Interviewer: The target is a bacterial RelE/ParE family toxin: MYKIKILSRAIDSITSIVDYIAKDNLFYANQVQDYIYKSIRLLEEYPFIGPELDKKYRSIVESKYKFKIVYRISGKTVFIVGIYREQKSWK

The starting minibinder has 94 residues: NNESEAEIEAIRRIKDMIDDLLSVLAELINEGPDSSSFDTKFQYAKMNVRLIILAVRKLLDPEAKAELLAILEVIKAILEVIKEKNGDFDDDDD

Backbone model:
Amino acid sequence: MYKIKILSRAIDSITSIVDYIAKDNLFYANQVQDYIYKSIRLLEEYPFIGPELDKKYRSIVESKYKFKIVYRISGKTVFIVGIYREQKSWK
Amino acid sequence: NNESEAEIEAIRRIKDMIDDLLSVLAELINEGPDSSSFDTKFQYAKMNVRLIILAVRKLLDPEAKAELLAILEVIKAILEVIKEKNGDFDDDDD
């Protein structure tokens, strides 16, 4: 299994998403963040499941809330770089 | 009275969130920093504490509010102990 490390930039991006939602619905914000972290944990077993964005980074898009999780792999560690609202499909 | 029903439901949901959080804390303590998911669980726990505190502060019942906030202060202290015992987290951004 690969070890997960969540970089500070990714923590900030999750926090921004969650805080935005929490202004309207705290319990919904909790559900969204729970799903984001569950999606991150899939990369422990399936680190290569996300298509390559370039030579360094990969991403997955979870289907429920459409967040893009951007990450890189170094050794036996998956580094979570950021979480973003998918606004466009990749070409 | 709809306000009381909404308050009771909010308290129930907050208690469920606290139960989930306590389960994650137990995993953090038992597995330690070498676990593949330690950082993920730790950041999840920190984020959950933030949201639960916000939800508790919106409660109308001052006794329920005080009780739940006291529990959350204990949980926050446990998270700080976990952080200190398990050292610094590497924060490497490319």
């Amino acid at each position: 299994m690969y070890k997960i490390k969540i970089l500070s930039r990714a923590i900030d991006s999750i926090t921004s998403i969650v805080d935005y939602i929490a202004k309207d619905n705290l319990f919904y914000a909790n559900q969204v963040q729970d799903y984001i972290y569950k999606s991150i944990r899939l990369l422990e077993e399936y680190p290569f499941i996300g298509p390559e964005l370039d030579k360094k980074y990969r991403s997955i898009v979870e289907s429920k809330y459409k967040f893009k999780i951007v990450y890189r792999i170094s050794g036996k560690t998956v580094f979570i770089v950021g979480i973003y609202r998918e606004q466009k499909s990749w070409k | 009275n709809n306000e009381s029903e909404a308050e009771i439901e909010a308290i129930r949901r907050i208690k469920d969130m606290i139960d989930d959080l306590l389960s994650v804390l137990a995993e953090l303590i038992n597995e330690g920093p070498d676990s593949s998911s330690f950082d993920t669980k730790f950041q999840y726990a920190k984020m959950n504490v933030r949201l639960i505190i916000l939800a508790v502060r919106k409660l109308l019942d001052p006794e329920a509010k005080a009780e739940l906030l006291a529990i959350l202060e204990v949980i926050k202290a446990i998270l700080e102990v976990i952080k200190e015992k398990n050292g610094d987290f590497d924060d490497d951004d490319d």

Where does it sit?

Designer: All structures and outcomes here are computed, not measured. The binder's second helix lies across the target's helices, from Tyr37 to Leu26. Its first helix covers target Phe27, and the connecting loop meets the target strand around Ile4.

Interviewer: Take R13M+I14L+L54F. Binder Arg13 and Ile14 rest on target Phe27, and Leu54 on target Leu26. Is binding preserved, improved or reduced?

Designer: Reduced, in the prediction. Met13 keeps Phe27, but Leu14 shifts to Leu26, and Phe54 to target Ala22 and Lys23. The new shapes may fit this hydrophobic patch less well.

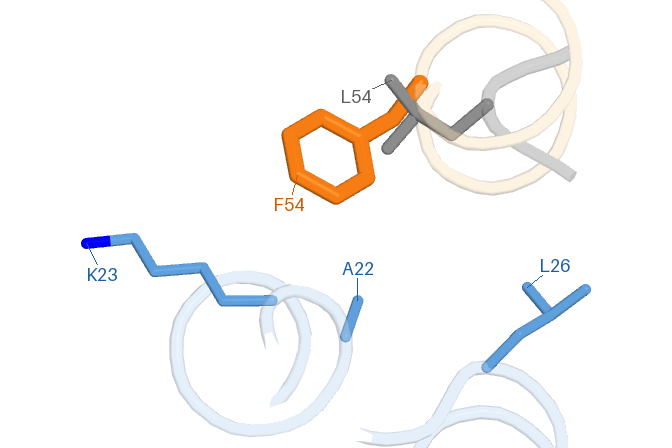
L54F near target Ala22, Lys23 and Leu26, with the old side chain gray, the new one orange and target residues blue. In every panel, a dashed line is a polar contact in that particular model; only those that persist from model to model count as bonds in the text.

Interviewer: How does R13F+R50N+A55L affect the bound state? Arg13 touches target Phe27, Arg50 forms a salt bridge with target Asp19, and Ala55 grazes target Leu26.

Designer: It is predicted to be greatly destabilised. Phe13 and Leu55 pack against those same partners, but neutral Asn50 loses the bridge, and binder Ile14 and Met17 leave Phe27. Either loss could matter.

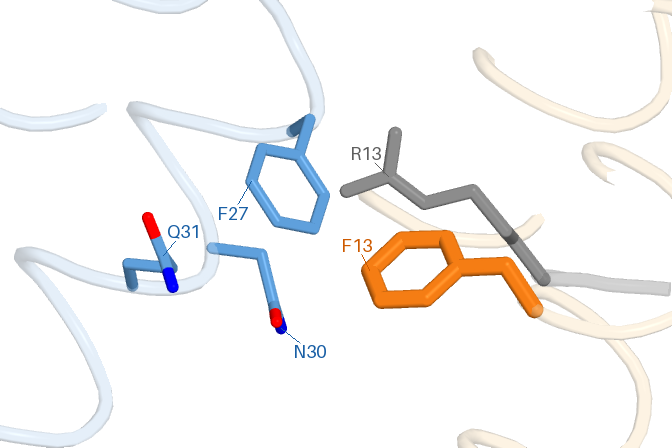
R13F beside target Phe27, Asn30 and Gln31.

Interviewer: I only have budget for improvements. Does S36G+K41R+D92K qualify? Ser36 hydrogen-bonds to target Ile4 and Glu44, Lys41 sits near like-charged target Arg41, and Asp92 has no steady partner.

Designer: It doesn't; predicted binding is flat. Gly36 drops Glu44, which binder Ser37 picks up, and keeps the backbone bond to Ile4, which needs no side chain. The charge repulsion remains, and Lys92 finds no partner.

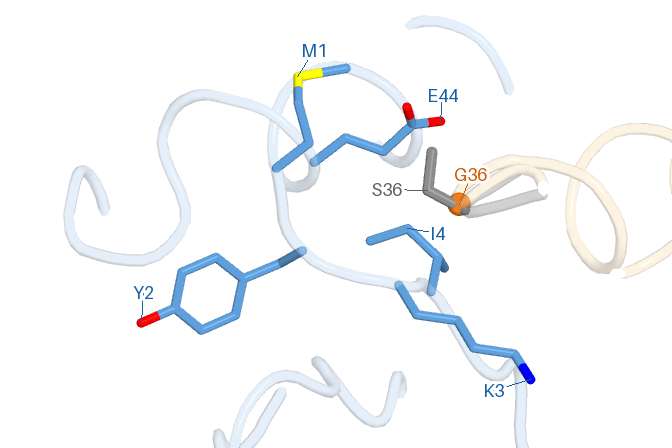
S36G near target Lys3, Ile4 and Glu44.

Interviewer: What follows from T40W+L54F+D90Q? Thr40 contacts target Ile6, Tyr37 and Arg41, Leu54 contacts Leu26, and Asp90 brushes target Lys5.

Designer: Modelled binding becomes weaker. Trp40 reaches target Ile4 and Glu44 but leaves Tyr37, while binder Gln43 loses Ile6. The other swaps keep their contacts. The bulky indole may disturb its neighbours.

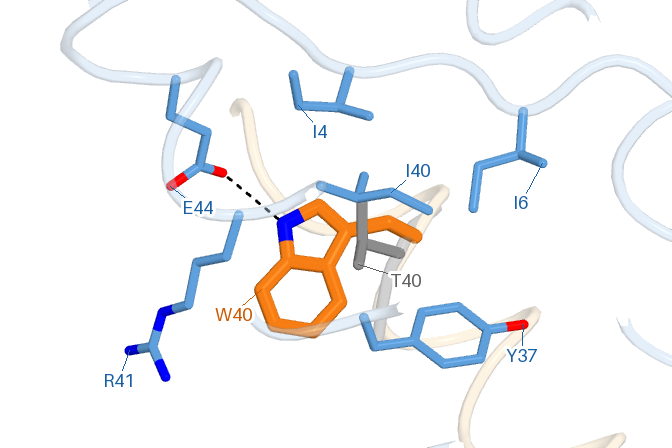
T40W among target Ile4, Ile6, Tyr37, Arg41 and Glu44.

Interviewer: Does S35N+R50K+L54E strengthen binding? Ser35 skims target Lys3, Arg50 pairs with Asp19, and Leu54 lies on Leu26.

Designer: No, it is expected to weaken. Asn35 loses its faint contact, Lys50 keeps the bridge, and Glu54 still meets Leu26. A carboxylate is probably a poor neighbour for that leucine.

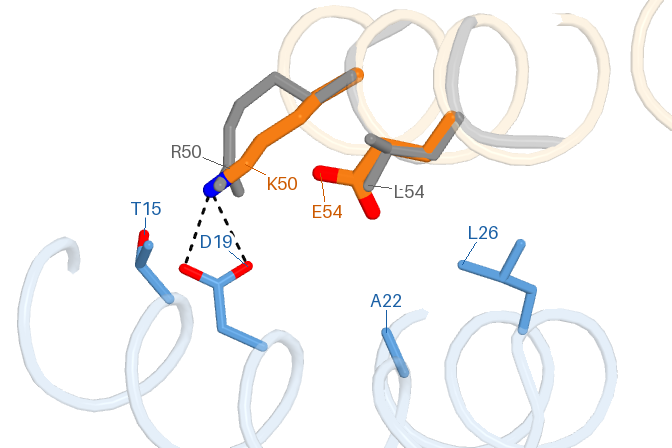
R50K and L54E near target Asp19, Ala22 and Leu26.

Interviewer: If built, would I14L+M17L+S36W beat the current lead? Ile14 and Met17 cover target Phe27, Met17 also touches Asn30, and Ser36 bonds to Ile4 and Glu44.

Designer: Probably not; it is predicted to fall short. Both leucines keep their partners, and Trp36 trades Glu44 for target Met1 and Lys3. Binder Thr40 loses Ile6 and Met47 loses Val18, suggesting the second helix sits less snugly.

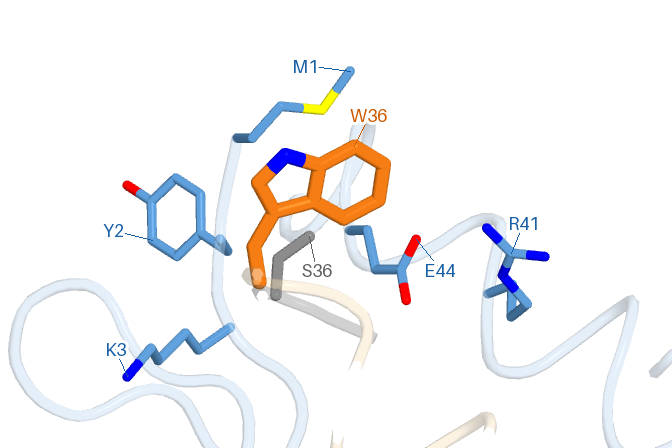
S36W near target Met1, Lys3 and Glu44.

Interviewer: In L51W+D92E+D93Q, the old Leu51 nestles against target Val18, Ala29 and Asn30. Asp92 is free, and Asp93 skims target Leu7. Does binding hold, rise or fall?

Designer: Predicted binding falls sharply, with no reliable bound arrangement to read contacts from. I suspect tryptophan is too large for leucine's niche.

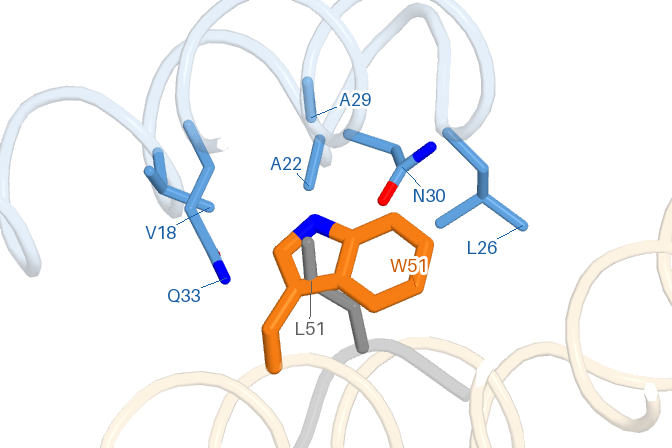
L51W near target Val18, Ala29 and Asn30.

Interviewer: What does Q43F+L51A+A55V do to the bound state? Gln43 touches target Ile6, Ile11 and Tyr37, Leu51 sits by Val18, and Ala55 grazes Leu26.

Designer: It is heavily destabilised in the prediction, and the binder's placement becomes uncertain. Ala51 may leave a cavity, or Phe43 may crowd the target.

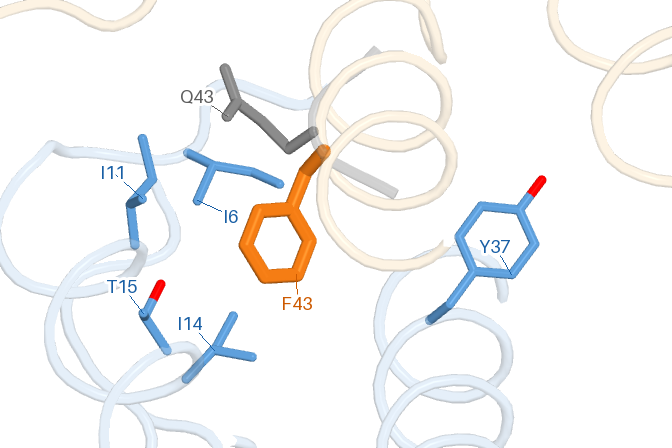
Q43F near target Ile6, Ile11 and Tyr37.

Interviewer: Does Q43D+M47I+K58R earn my budget? Gln43 lies by Ile11, Met47 contacts target Ile14, Thr15, Val18 and Gln33, and Lys58 rests on Leu26.

Designer: It doesn't; computed binding drops steeply, again without a trustworthy pose. Burying a charge at 43 or a branched side chain at 47 could be costly.

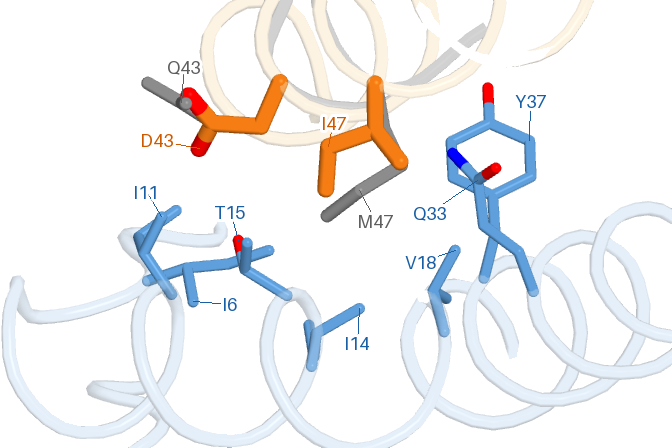
M47I and Q43D near target Ile11, Ile14, Val18 and Tyr37.

Interviewer: What is the consequence of R13K+Q43H+N48K? Arg13 touches Phe27, Gln43 touches Ile6, Ile11 and Tyr37, and Asn48 only skirts target Asn30 and Gln33.

Designer: Predicted binding becomes much stronger, making this the current lead. Lys13 keeps Phe27, and His43 keeps Ile11 and Tyr37. Lys48 hydrogen-bonds to Asn30 and forms a salt bridge with target Asp34. That pairing is a plausible cause, though the swaps come together.

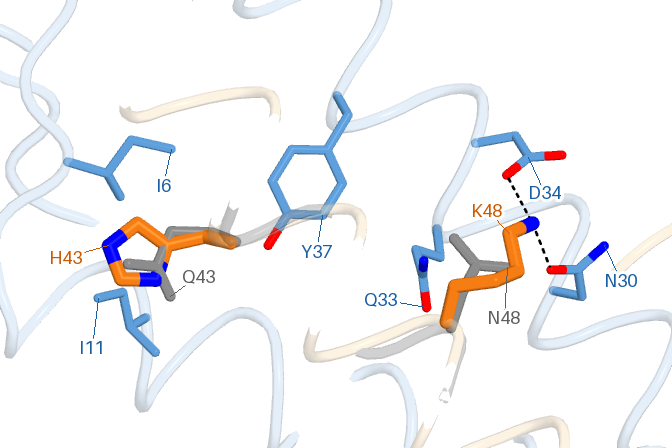
Q43H and N48K near target Ile11, Asn30, Asp34 and Tyr37.

Interviewer: Does S35D+S36H+F89H strengthen that lead? Ser35 and Phe89 brush target Lys3 and Lys5 respectively, and Ser36 bonds to Ile4 and Glu44.

Designer: No, modelled binding stays about the same. His36 keeps both bonds and adds packing on target Met1 and Lys3, while Asp35 and His89 lose touch. Extra contact at this edge seems to buy little.

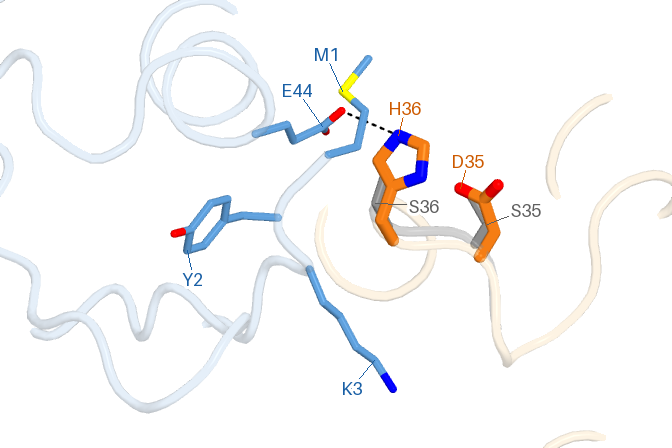
S36H and S35D near target Met1, Lys3 and Glu44.

Interviewer: Would Y44Q+R50K+D94E beat the current lead? Tyr44 bonds to target Asp34 and packs against it and Tyr37, Arg50 pairs with Asp19, and Asp94 skims target Arg9, Tyr57 and Val81.

Designer: Probably not; they are predicted to be even. Gln44 keeps the hydrogen bond and Tyr37, Lys50 keeps the bridge, and Glu94 merely grazes Leu7. The main polar roles appear to be covered.

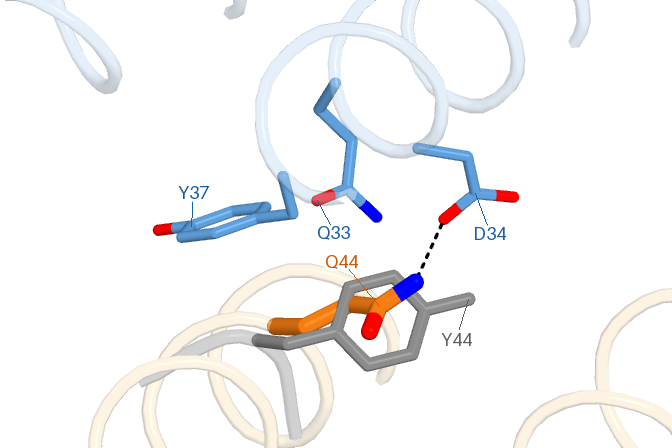
Y44Q beside target Gln33, Asp34 and Tyr37.

Interviewer: With K41W+H43M+R50S, is binding preserved, improved or reduced? Lys41 faces target Arg41, His43 touches Ile11 and Tyr37, and Arg50 pairs with Asp19.

Designer: Greatly reduced, by prediction. Trp41 gains target Tyr37, Arg41 and Glu44, but Met43 leaves Tyr37 and Ser50 loses the bridge. Binder Ser36 and Asp39 also lose their bonds to the target strand. These losses probably outweigh removing the repulsion.

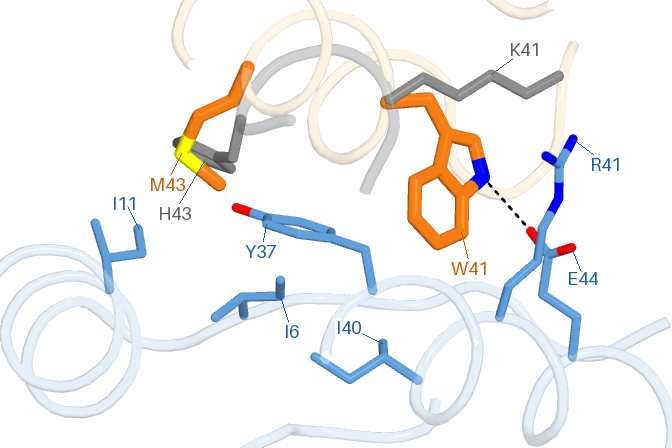
H43M and K41W near target Ile11, Tyr37, Arg41 and Glu44.

Interviewer: How does the bound state fare with K13V+K48Y+L54F? Lys13 touches Phe27, Lys48 engages Asn30 and Asp34, and Leu54 now only grazes Leu26.

Designer: It is predicted to be strongly destabilised. Tyr48 packs on Asn30 without either polar link, and Phe54 moves to Ala22 and Lys23. Val13 leaves Phe27, as do binder Ala10, Ile14 and Met17. Losing both anchors likely explains the drop.

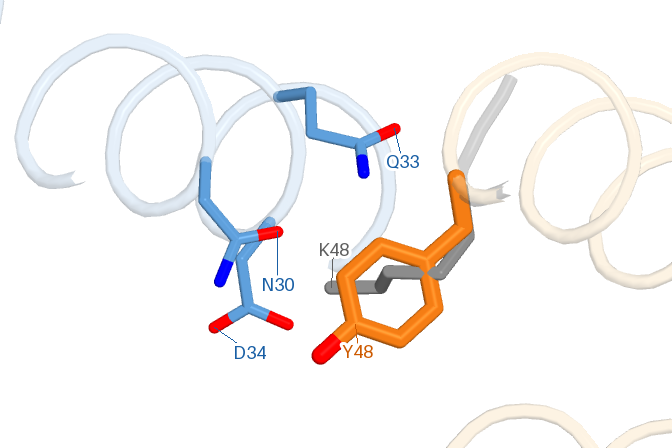
K48Y beside target Asn30, Gln33 and Asp34.

Interviewer: Is I14S+D92M+D94G worth funding? Binder Ile14 covers Phe27, Asp92 brushes target Ser8, and Asp94 skims Arg9, Tyr57 and Val81.

Designer: It isn't; expected binding goes down. Ser14 and binder Ala10 lose Phe27, Met92 grazes Lys5 and Leu7, and Gly94 has no steady contact. Small, polar serine probably covers the ring poorly.

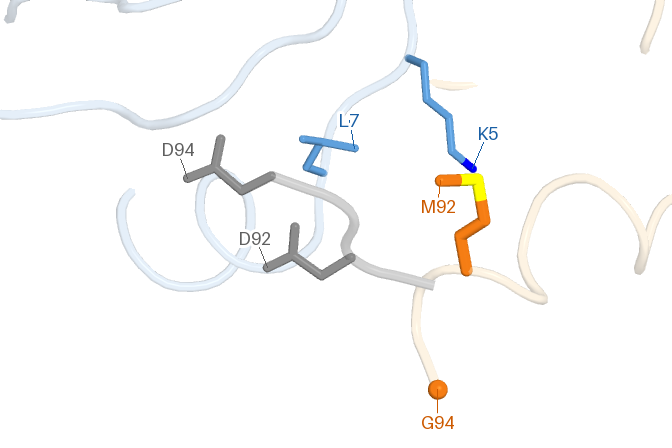
D94G and D92M near target Lys5 and Leu7, with the old binder laid onto the new pose.

Interviewer: What comes of M47A+D88E+D93N? Met47 contacts target Ile14, Thr15, Val18 and Gln33, Asp88 has no steady partner, and Asp93 brushes target Leu7 and Arg72.

Designer: Predicted binding becomes stronger, so this takes the lead. Ala47 gives up methionine's partners for target Tyr37, and binder Leu51 gains Gln33. Glu88 stays free and Asn93 grazes Arg9. A smaller residue may let the helix settle, but contacts alone don't explain the gain.

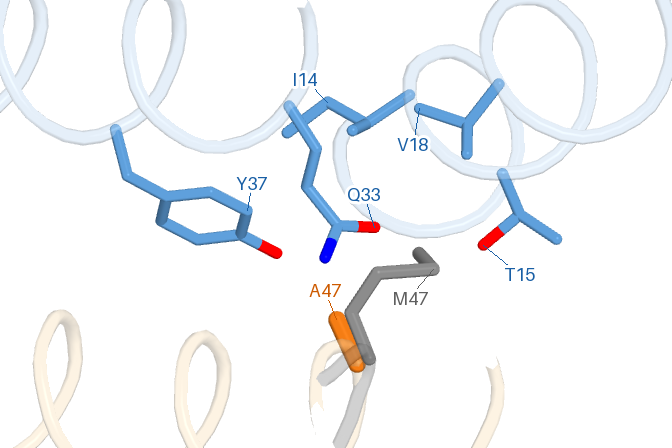
M47A near target Ile14, Thr15, Val18, Gln33 and Tyr37.

Interviewer: Which design is best overall?

Designer: That one, carrying R13K+Q43H+N48K and M47A+D88E+D93N. Its modelled interface is confident, and its predicted binding far exceeds the start's.

Its sequence is: NNESEAEIEAIRKIKDMIDDLLSVLAELINEGPDSSSFDTKFHYAKAKVRLIILAVRKLLDPEAKAELLAILEVIKAILEVIKEKNGEFDDDND

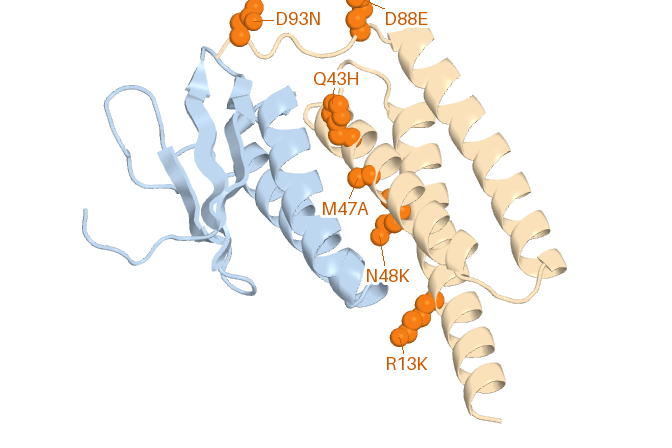
The final complex, with the target pale blue, the binder pale orange and side chains that differ from the start as orange spheres.

Interviewer: So what does this target want?

Designer: The predictions favor positive side chains at binder positions 48 and 50, facing target Asp34 and Asp19; lysine or arginine can serve at 50. They favor Leu51 against target Val18, histidine at 43 against Ile11, a small residue at 47, and a hydrogen-bonding side chain at 44 that reaches Asp34 and lies on Tyr37.

Target Phe27 should stay covered by binder Ala10, Lys13, Ile14 and Met17, and binder positions 36 and 39 should keep their bonds to the target strand's backbone. The acidic tail reaches target Lys5, Lys56 and Arg72 in the final model, though its contacts vary between trials.

Avoid removing the charge at 48 or 50, resizing Leu51, or putting tryptophan at 40 or phenylalanine or glutamate at 54. Each appears only in trials with weaker predicted binding, but always alongside other swaps, so the individual blame remains an inference.